Nanobody swaps against a Paraglaciecola integrase DNA-binding domain-containing protein

Target sequence, possibly one domain of the protein: MPENRLKFTLRRLEKLEPVVKRTKFYDTENKGLVLEMFPTGAKFFRTIKRDGSSNRLITVTIGEFPSVTVEMAIKRHCELISEIINGID

Starting nanobody (VHH): EVQLQASGGGFVQPGGSLRLSCAASGATVSTYSMGWFRQAPGKEREFVSAIDADDPDEHYYADSVKGRFTISRDNSKNTVYLQMNSLRAEDTATYYCAWQTSDSSSSAKTYWGQGTQVTVSS

Predicted complex (target, then binder):
């Protein structure tokens, strides 16, 4: 089963092991909320949502962890999901 | 099982060059992301460079080595290389190659090879 699924918390995201490729981690509490980790150690929150009208996968960057906190990322994620569902850019 | 063998370390004067090799067995290097990390005594292991198998144009470098180090792979030899130029004393460390599957949906684990020592000293 996917080891890349976890509840996002400050402590858990700080303890992620180094990666050698761009790796997505998925929040179990907020569908479509993703943390993408780079080999450099950089970690970015993103919202991923399939647009039903175009059937394309939309990815929007929220910001870099830990400057963007988990709480801030969740708030922005919910806003972005609503915008995408309602067809707002 | 995947096994990684790193080689090419040694002693070199500042400004010199070395080429590290990481040969893989039990996996095809073109289907896996591979990279280099280093660790000096008393310090945490730090990222040096990586090649992403899913996007072959994505080569990653730490800021401290950008412009001096070049990562490459040779699929016919199942080997990843790190060409290290303009070496500095600060590059002294044990260098480890690392491997991770390109299928990020199945695992985020990183596999490590044995280290090779690089010493840059006058």
């Amino acid at each position: 089963m996917p080891e890349n699924r976890l509840k996002f918390t400050l402590r858990r995201l700080e303890k992620l092991e180094p990666v050698v490729k761009r790796t997505k981690f998925y929040d179990t509490e907020n569908k479509g909320l993703v943390l993408e980790m780079f080999p450099t150690g950089a970690k970015f929150f993103r919202t991923i949502k399939r647009d039903g009208s175009s059937n394309r996968l939309i990815t929007v960057t929220i910001g870099e962890f830990p400057s963007v906190t988990v709480e801030m990322a969740i708030k922005r994620h919910c806003e972005l999901i609503s915008e995408i569902i309602n067809g707002i850019d | 099982e995947v096994q990684l063998q790193a080689s090419g370390g040694g002693f070199v004067q500042p400004g010199g060059s070395l080429r590290l090799s990481c040969a893989a067995s039990g996996a095809t290097v073109s289907t896996y992301s591979m990279g280099w990390f280093r660790q000096a005594p008393g310090k945490e292991r730090e990222f040096v460079s990586a090649i992403d198998a899913d996007d072959p144009d994505e080569h990653y470098y730490a800021d401290s080595v950008k412009g001096r180090f070049t990562i490459s792979r040779d699929n016919s030899k199942n080997t990843v290389y790190l060409q290290m130029n303009s070496l500095r004393a600060e590059d002294t460390a044990t260098y480890y190659c690392a491997w991770q599957t390109s299928d990020s949906s199945s695992s985020a684990k990183t596999y490590w090879g044995q280290g090779t020592q690089v010493t840059v000293s006058s």

The site comprises the target's P18–R22 loop, the T23–Y26 strand, F38–T40, and E3–R5 near the N-terminus. Initially, binder framework residues F37, F47 and Y60 cover target P18, V20 and F38–T40, while CDR2 residues D54 and E58 form salt bridges with target K21 and R22. CDR3 supplies hydrogen bonds. Numbering is sequential along each chain and follows no antibody scheme. All structures and binding changes here are computational predictions, not observations. Each round modifies the incumbent, the best design so far.

Round 1 combines S102→N and S105→D in CDR3, and predicted binding is improved. Binder S102 reaches target K21 through its backbone, whereas N102 hydrogen-bonds through its side chain. Position 105 stays peripheral, shifting from target P2 and N4 toward Y26. An amide oxygen is a natural partner for lysine, though neither swap is tested alone. Both are carried forward.

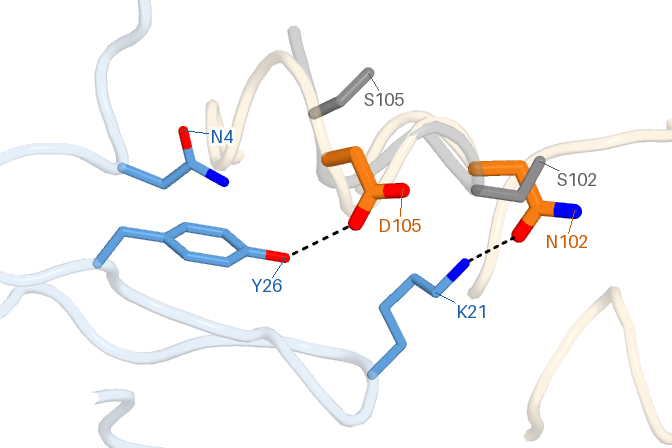
S102→N and S105→D beside target N4, K21 and Y26, with old side chains gray, new ones orange and target residues blue. Here and below, any dashes link polar atoms that lie close in one sampled model; the text goes by what most predictions agree on, which may be fewer bonds.

Round 2, G35→M in CDR1, is expected to hurt greatly. The glycine just grazes target V20, and the variant cannot be placed reliably on the target. There may be no room for a long side chain here. G35 stays.

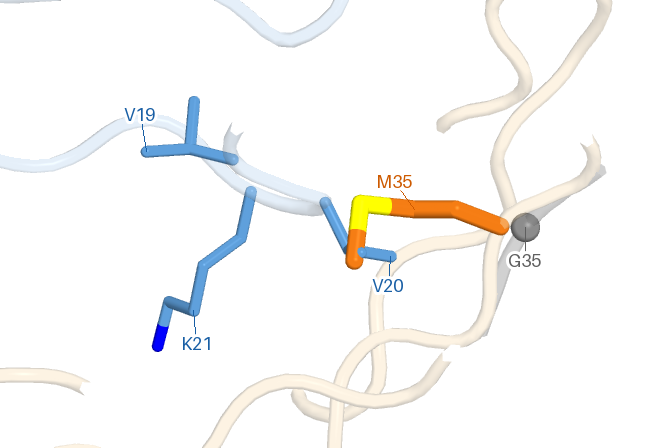
G35→M laid onto the earlier pose, with target V19, V20 and K21.

With M34→Q and N102→I, round 3 is predicted to bind worse and is set aside. Binder M34 only brushes target V20, while N102 hydrogen-bonds to target K21, which an isoleucine side chain cannot do. The variant's placement is uncertain, so losing that bond and disturbing the nanobody's core at 34 are both only possibilities.

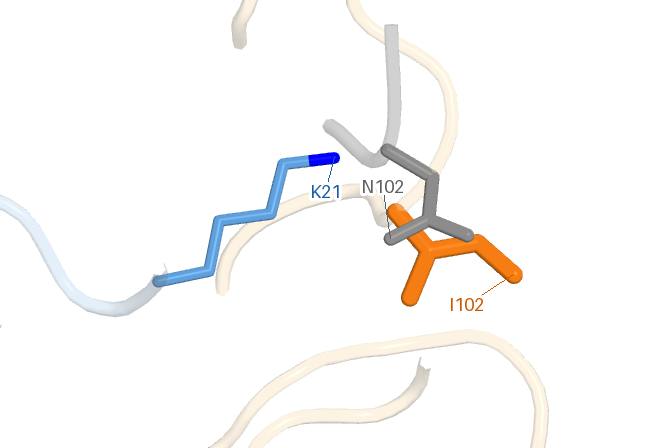
N102→I with target K21.

Round 4 makes T110→L in CDR3, and predicted binding is greatly improved. Threonine hydrogen-bonds to the backbone of target P18; leucine instead rests against P18 and V20. Covering these nonpolar side chains appears to be worth more than the bond. Binder Q100 also trades packing on target V20 for a bond to the K21 backbone, and binder S104 settles against that lysine. L110 joins the incumbent.

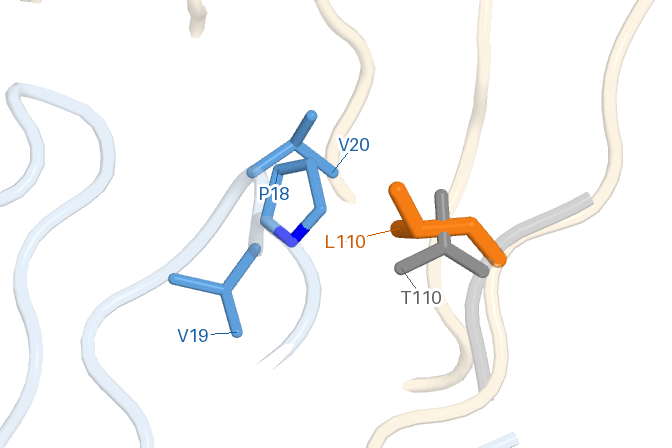
T110→L with target P18, V19 and V20.

In round 5, A98→L, Q100→W and N102→W sharply reduce predicted binding. Binder A98 lies at the edge of target V20, Q100 hydrogen-bonds to target T23 and the backbone of V20 and K21, and N102 bonds to K21. No dependable pose emerges, plausibly because bulky groups crowd out this polar network. The incumbent stands.

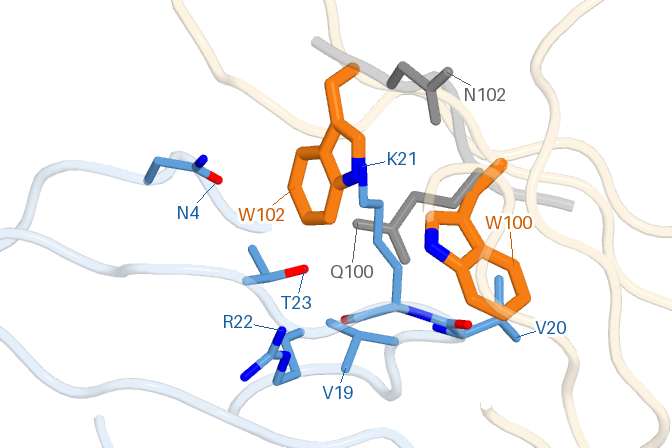
Q100→W and N102→W laid onto the earlier pose, with target N4 and V19–T23.

Round 6 tries S107→Y, which is expected to hurt. Serine skims target M1 and N4, and tyrosine lies more fully against N4. However, binder S104 loses its contacts with target N4 and K21, and binder Q100 exchanges its K21 backbone bond for packing on V20. The ring seems to gain its contact by displacing the rest of CDR3, and it is not kept.

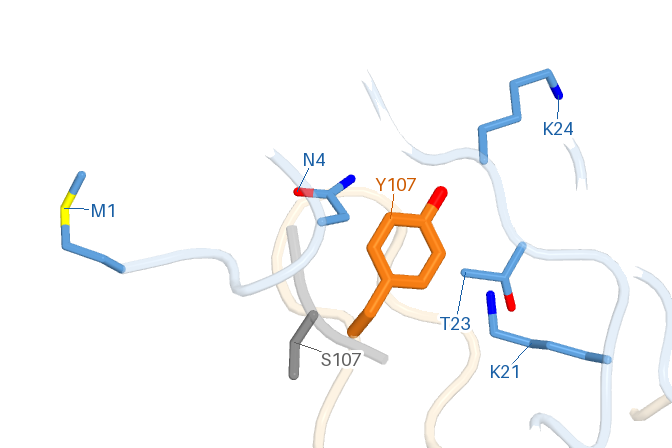
S107→Y with target M1, N4, K21, T23 and K24.

Round 7 brings S33→I, E58→P and T101→G, and is predicted to bind much worse. Binder S33 sits against target V20 and K21, E58 pairs with target R22, and T101 is marginal. The variant has no trustworthy pose and is dropped. Crowding at 33, the missing negative charge or altered loop flexibility could each contribute.

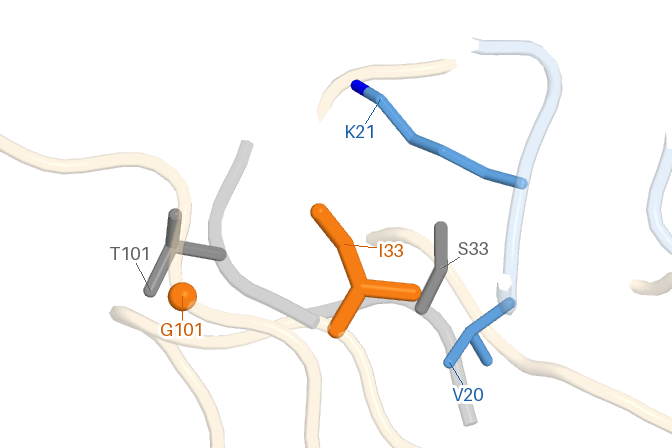
S33→I and T101→G with target V20 and K21.

After T101→W in round 8, predicted binding is essentially unchanged. Either residue scarcely reaches target K21, suggesting that this side chain points away from the interface. A backbone bond to target N4 passes from binder A108 to D105. The incumbent keeps T101.

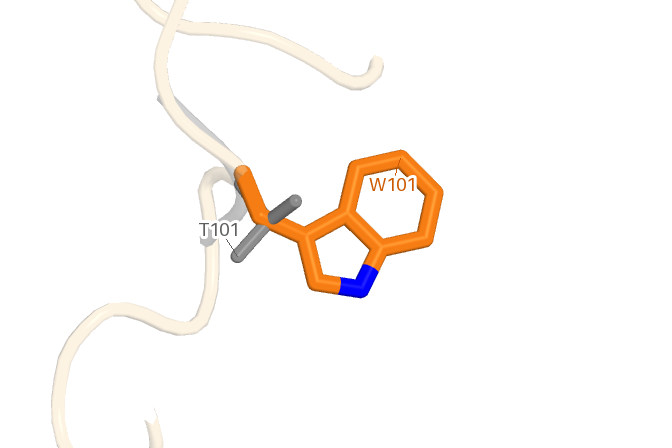
T101→W, with no target residue near enough to draw.

Round 9 combines A50→M, N102→H and S106→V, with predicted binding strongly reduced. Binder A50 fits against target V20 and P39, N102 bonds to target K21, and S106 brushes target N4. Methionine may overfill the alanine's space, but the new contacts are unresolved and the swaps cannot be separated. None is retained.

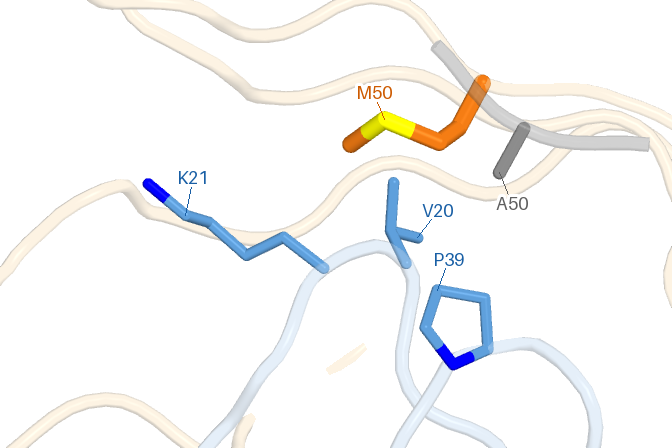
A50→M with target V20, K21 and P39.

S33→Y, D105→R and S106→G, in round 10, are expected to hurt badly and are discarded. Binder S33 lies close against target V20 and K21, whereas D105 and S106 only skirt the region around target N4. No reliable complex results. A ring at 33 may be too large, and arginine at 105 could repel nearby target R5.

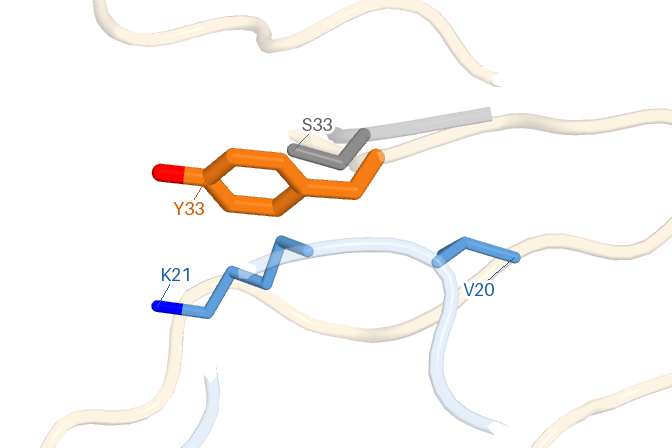
S33→Y with target V20 and K21.

Round 11 makes N102→L, S106→G and S107→R, and predicted binding is reduced. Binder L102 gives up the bond to target K21 without finding another lasting contact, and binder S104 also leaves that lysine. Positions 106 and 107 remain peripheral, with R107 forming no salt bridge to target E3. A looser hold on K21 is a plausible cause. The incumbent remains.

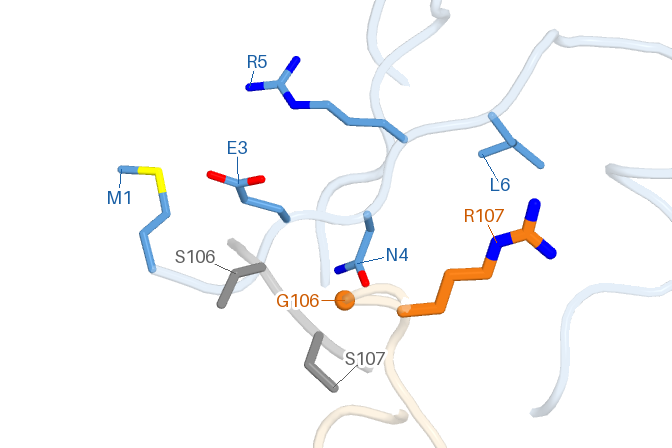
S107→R and S106→G with target M1 and E3–L6.

Round 12, with Q100→E, S104→N and D105→Y, is predicted to bind far worse. Binder Q100 bonds to the target loop's backbone, S104 meets target N4 and K21, and D105 touches the target only lightly. Glutamate lacks glutamine's hydrogen-bond donor, which may matter, although the variant's pose is too uncertain to tell. All three are dropped.

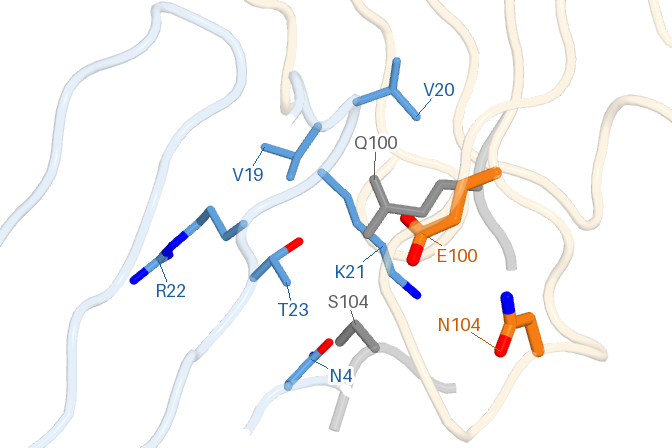
Q100→E and S104→N with target N4 and V19–T23.

In round 13, N102→W, S106→L and L110→F greatly reduce predicted binding. They replace the residues that bond to target K21, brush N4, and cover P18 and V20, respectively, and no credible placement is found. With the other swaps present, this does not show whether phenylalanine alone would suit position 110. The incumbent is kept.

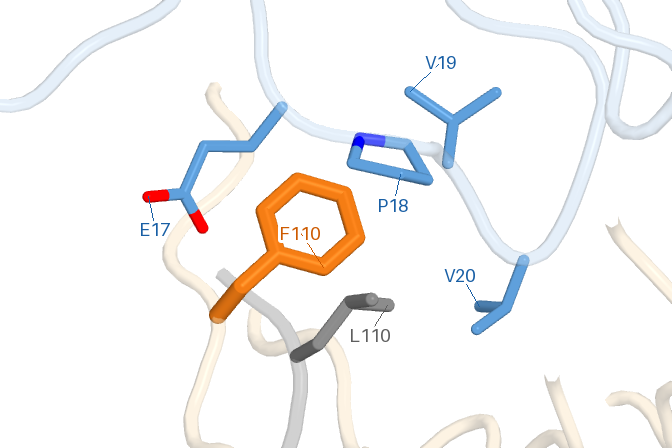
L110→F with target E17, P18, V19 and V20.

Round 14 introduces Q100→H, S106→D and S107→D, which are expected to hurt severely. Binder H100 leans on target V20 and K21 but makes none of glutamine's hydrogen bonds. Where the serines had only glancing contacts, D106 stays peripheral and D107 puts negative charge beside target E3. Backbone bonds from binder S104 and A108 to target N4 also disappear. Lost bonds and repulsion probably combine, and the swaps are rejected.

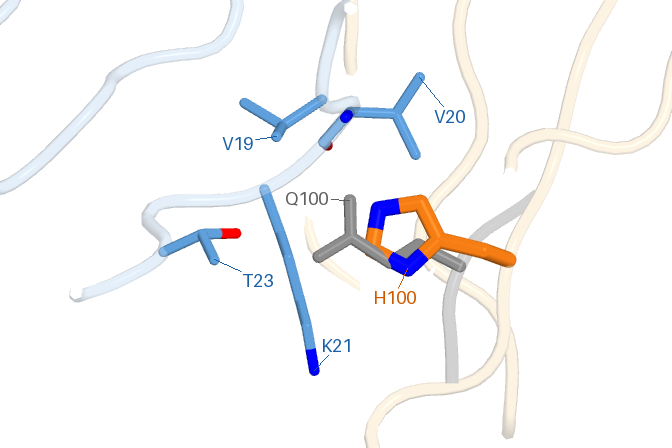
Q100→H with target V19, V20, K21 and T23.

Round 15 pairs G35→K with K109→R and is predicted to bind much worse. Binder G35 borders target V20, and K109 rests on target M1. As with methionine at 35, the variant finds no convincing pose, consistent with tight space there, though R109 may contribute. Neither is kept.

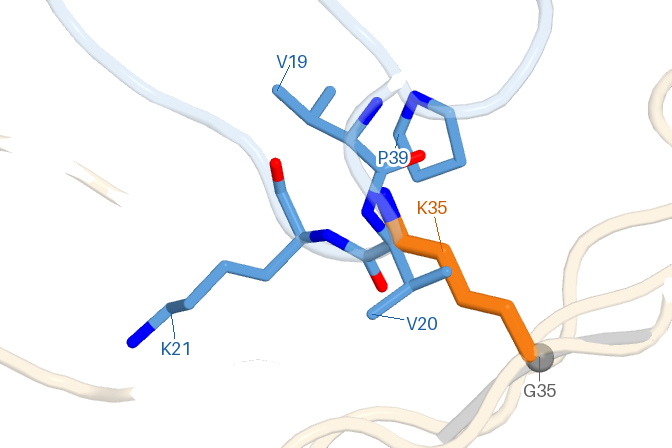
G35→K laid onto the earlier pose, with target V19, V20, K21 and P39.

With Y32→I, M34→I and I51→R in round 16, predicted binding is improved. Before and after, binder position 32 has no stable target contact, and 34 and 51 merely graze target V20. Elsewhere, binder D105 gains a hydrogen bond to target N4, and S107 and K109 gain bonds to target E3, while binder Q100 and A108 lose theirs to target K21 and N4. The swapped residues' own contacts do not explain the gain, which may be indirect. All three are carried forward.

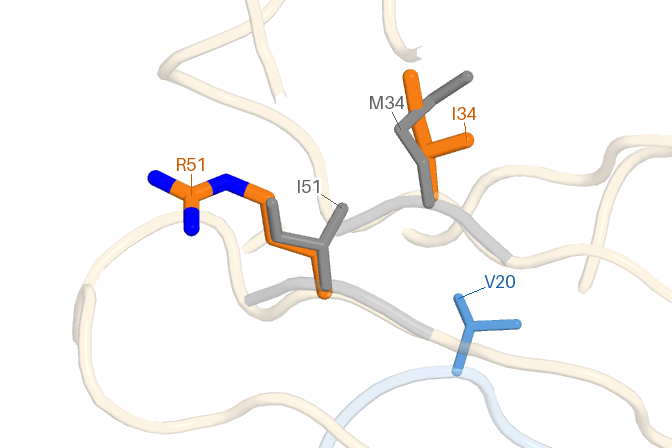
M34→I and I51→R with target V20.

Round 17 tests D52→W in CDR2, and predicted binding is greatly reduced. In the incumbent, D52 forms a salt bridge with target K21. Tryptophan lies against target K21 and R22 but cannot balance their charge, and binder N102, D105 and S107 lose bonds to target K21, N4 and E3. The charge pair apparently matters more than added surface, and D52 stays.

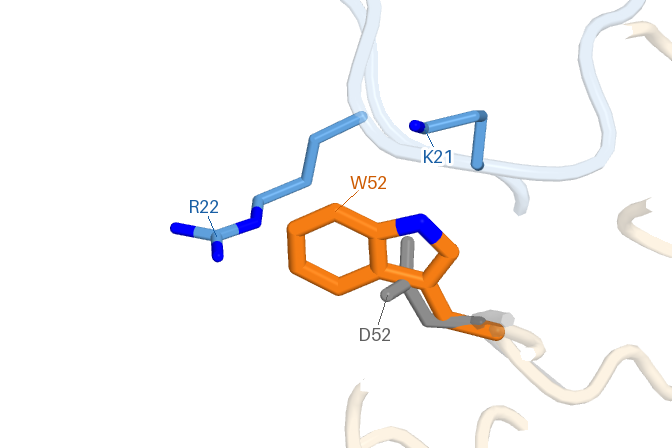
D52→W with target K21 and R22.

The best design overall is that of round 16, carrying Y32→I, M34→I, I51→R, S102→N, S105→D and T110→L. It is predicted to bind far better than the starting nanobody, with moderate confidence in the modelled interface.

Final sequence: EVQLQASGGGFVQPGGSLRLSCAASGATVSTISIGWFRQAPGKEREFVSARDADDPDEHYYADSVKGRFTISRDNSKNTVYLQMNSLRAEDTATYYCAWQTNDSDSSAKLYWGQGTQVTVSS

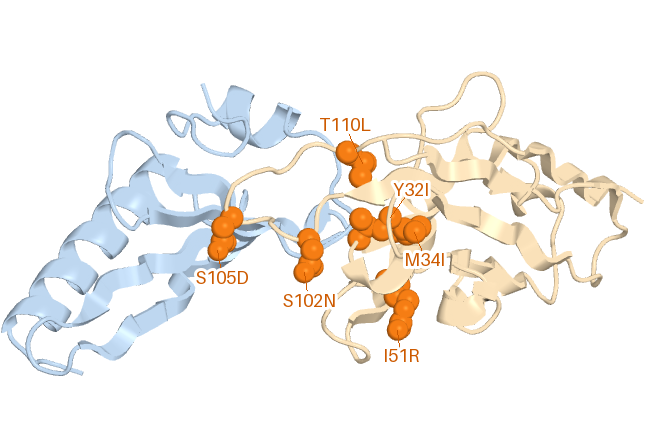
The final complex, with the target pale blue, the binder pale orange and side chains that differ from the start as orange spheres.

The predictions favor a binder that covers target P18, V20 and P39 with nonpolar groups and meets target K21 and R22 with acidic or polar ones. The clearest evidence, from single swaps, supports leucine at binder position 110, aspartate at 52 and glycine at 35. In the model, binder F37, F47 and Y60, never varied, supply aromatic packing, and E58 pairs with target R22. Combined swaps suggest keeping hydrogen-bonding amides at 100 and 102 and small residues at 33 and 50. Serine suits 107, where CDR3 runs along the target's N-terminus, while 101 tolerates tryptophan without predicted benefit. The predictions argue against long side chains at 35, a ring at 107, probably negative charge beside target E3, and trading the polar partners of target K21 for hydrophobic bulk.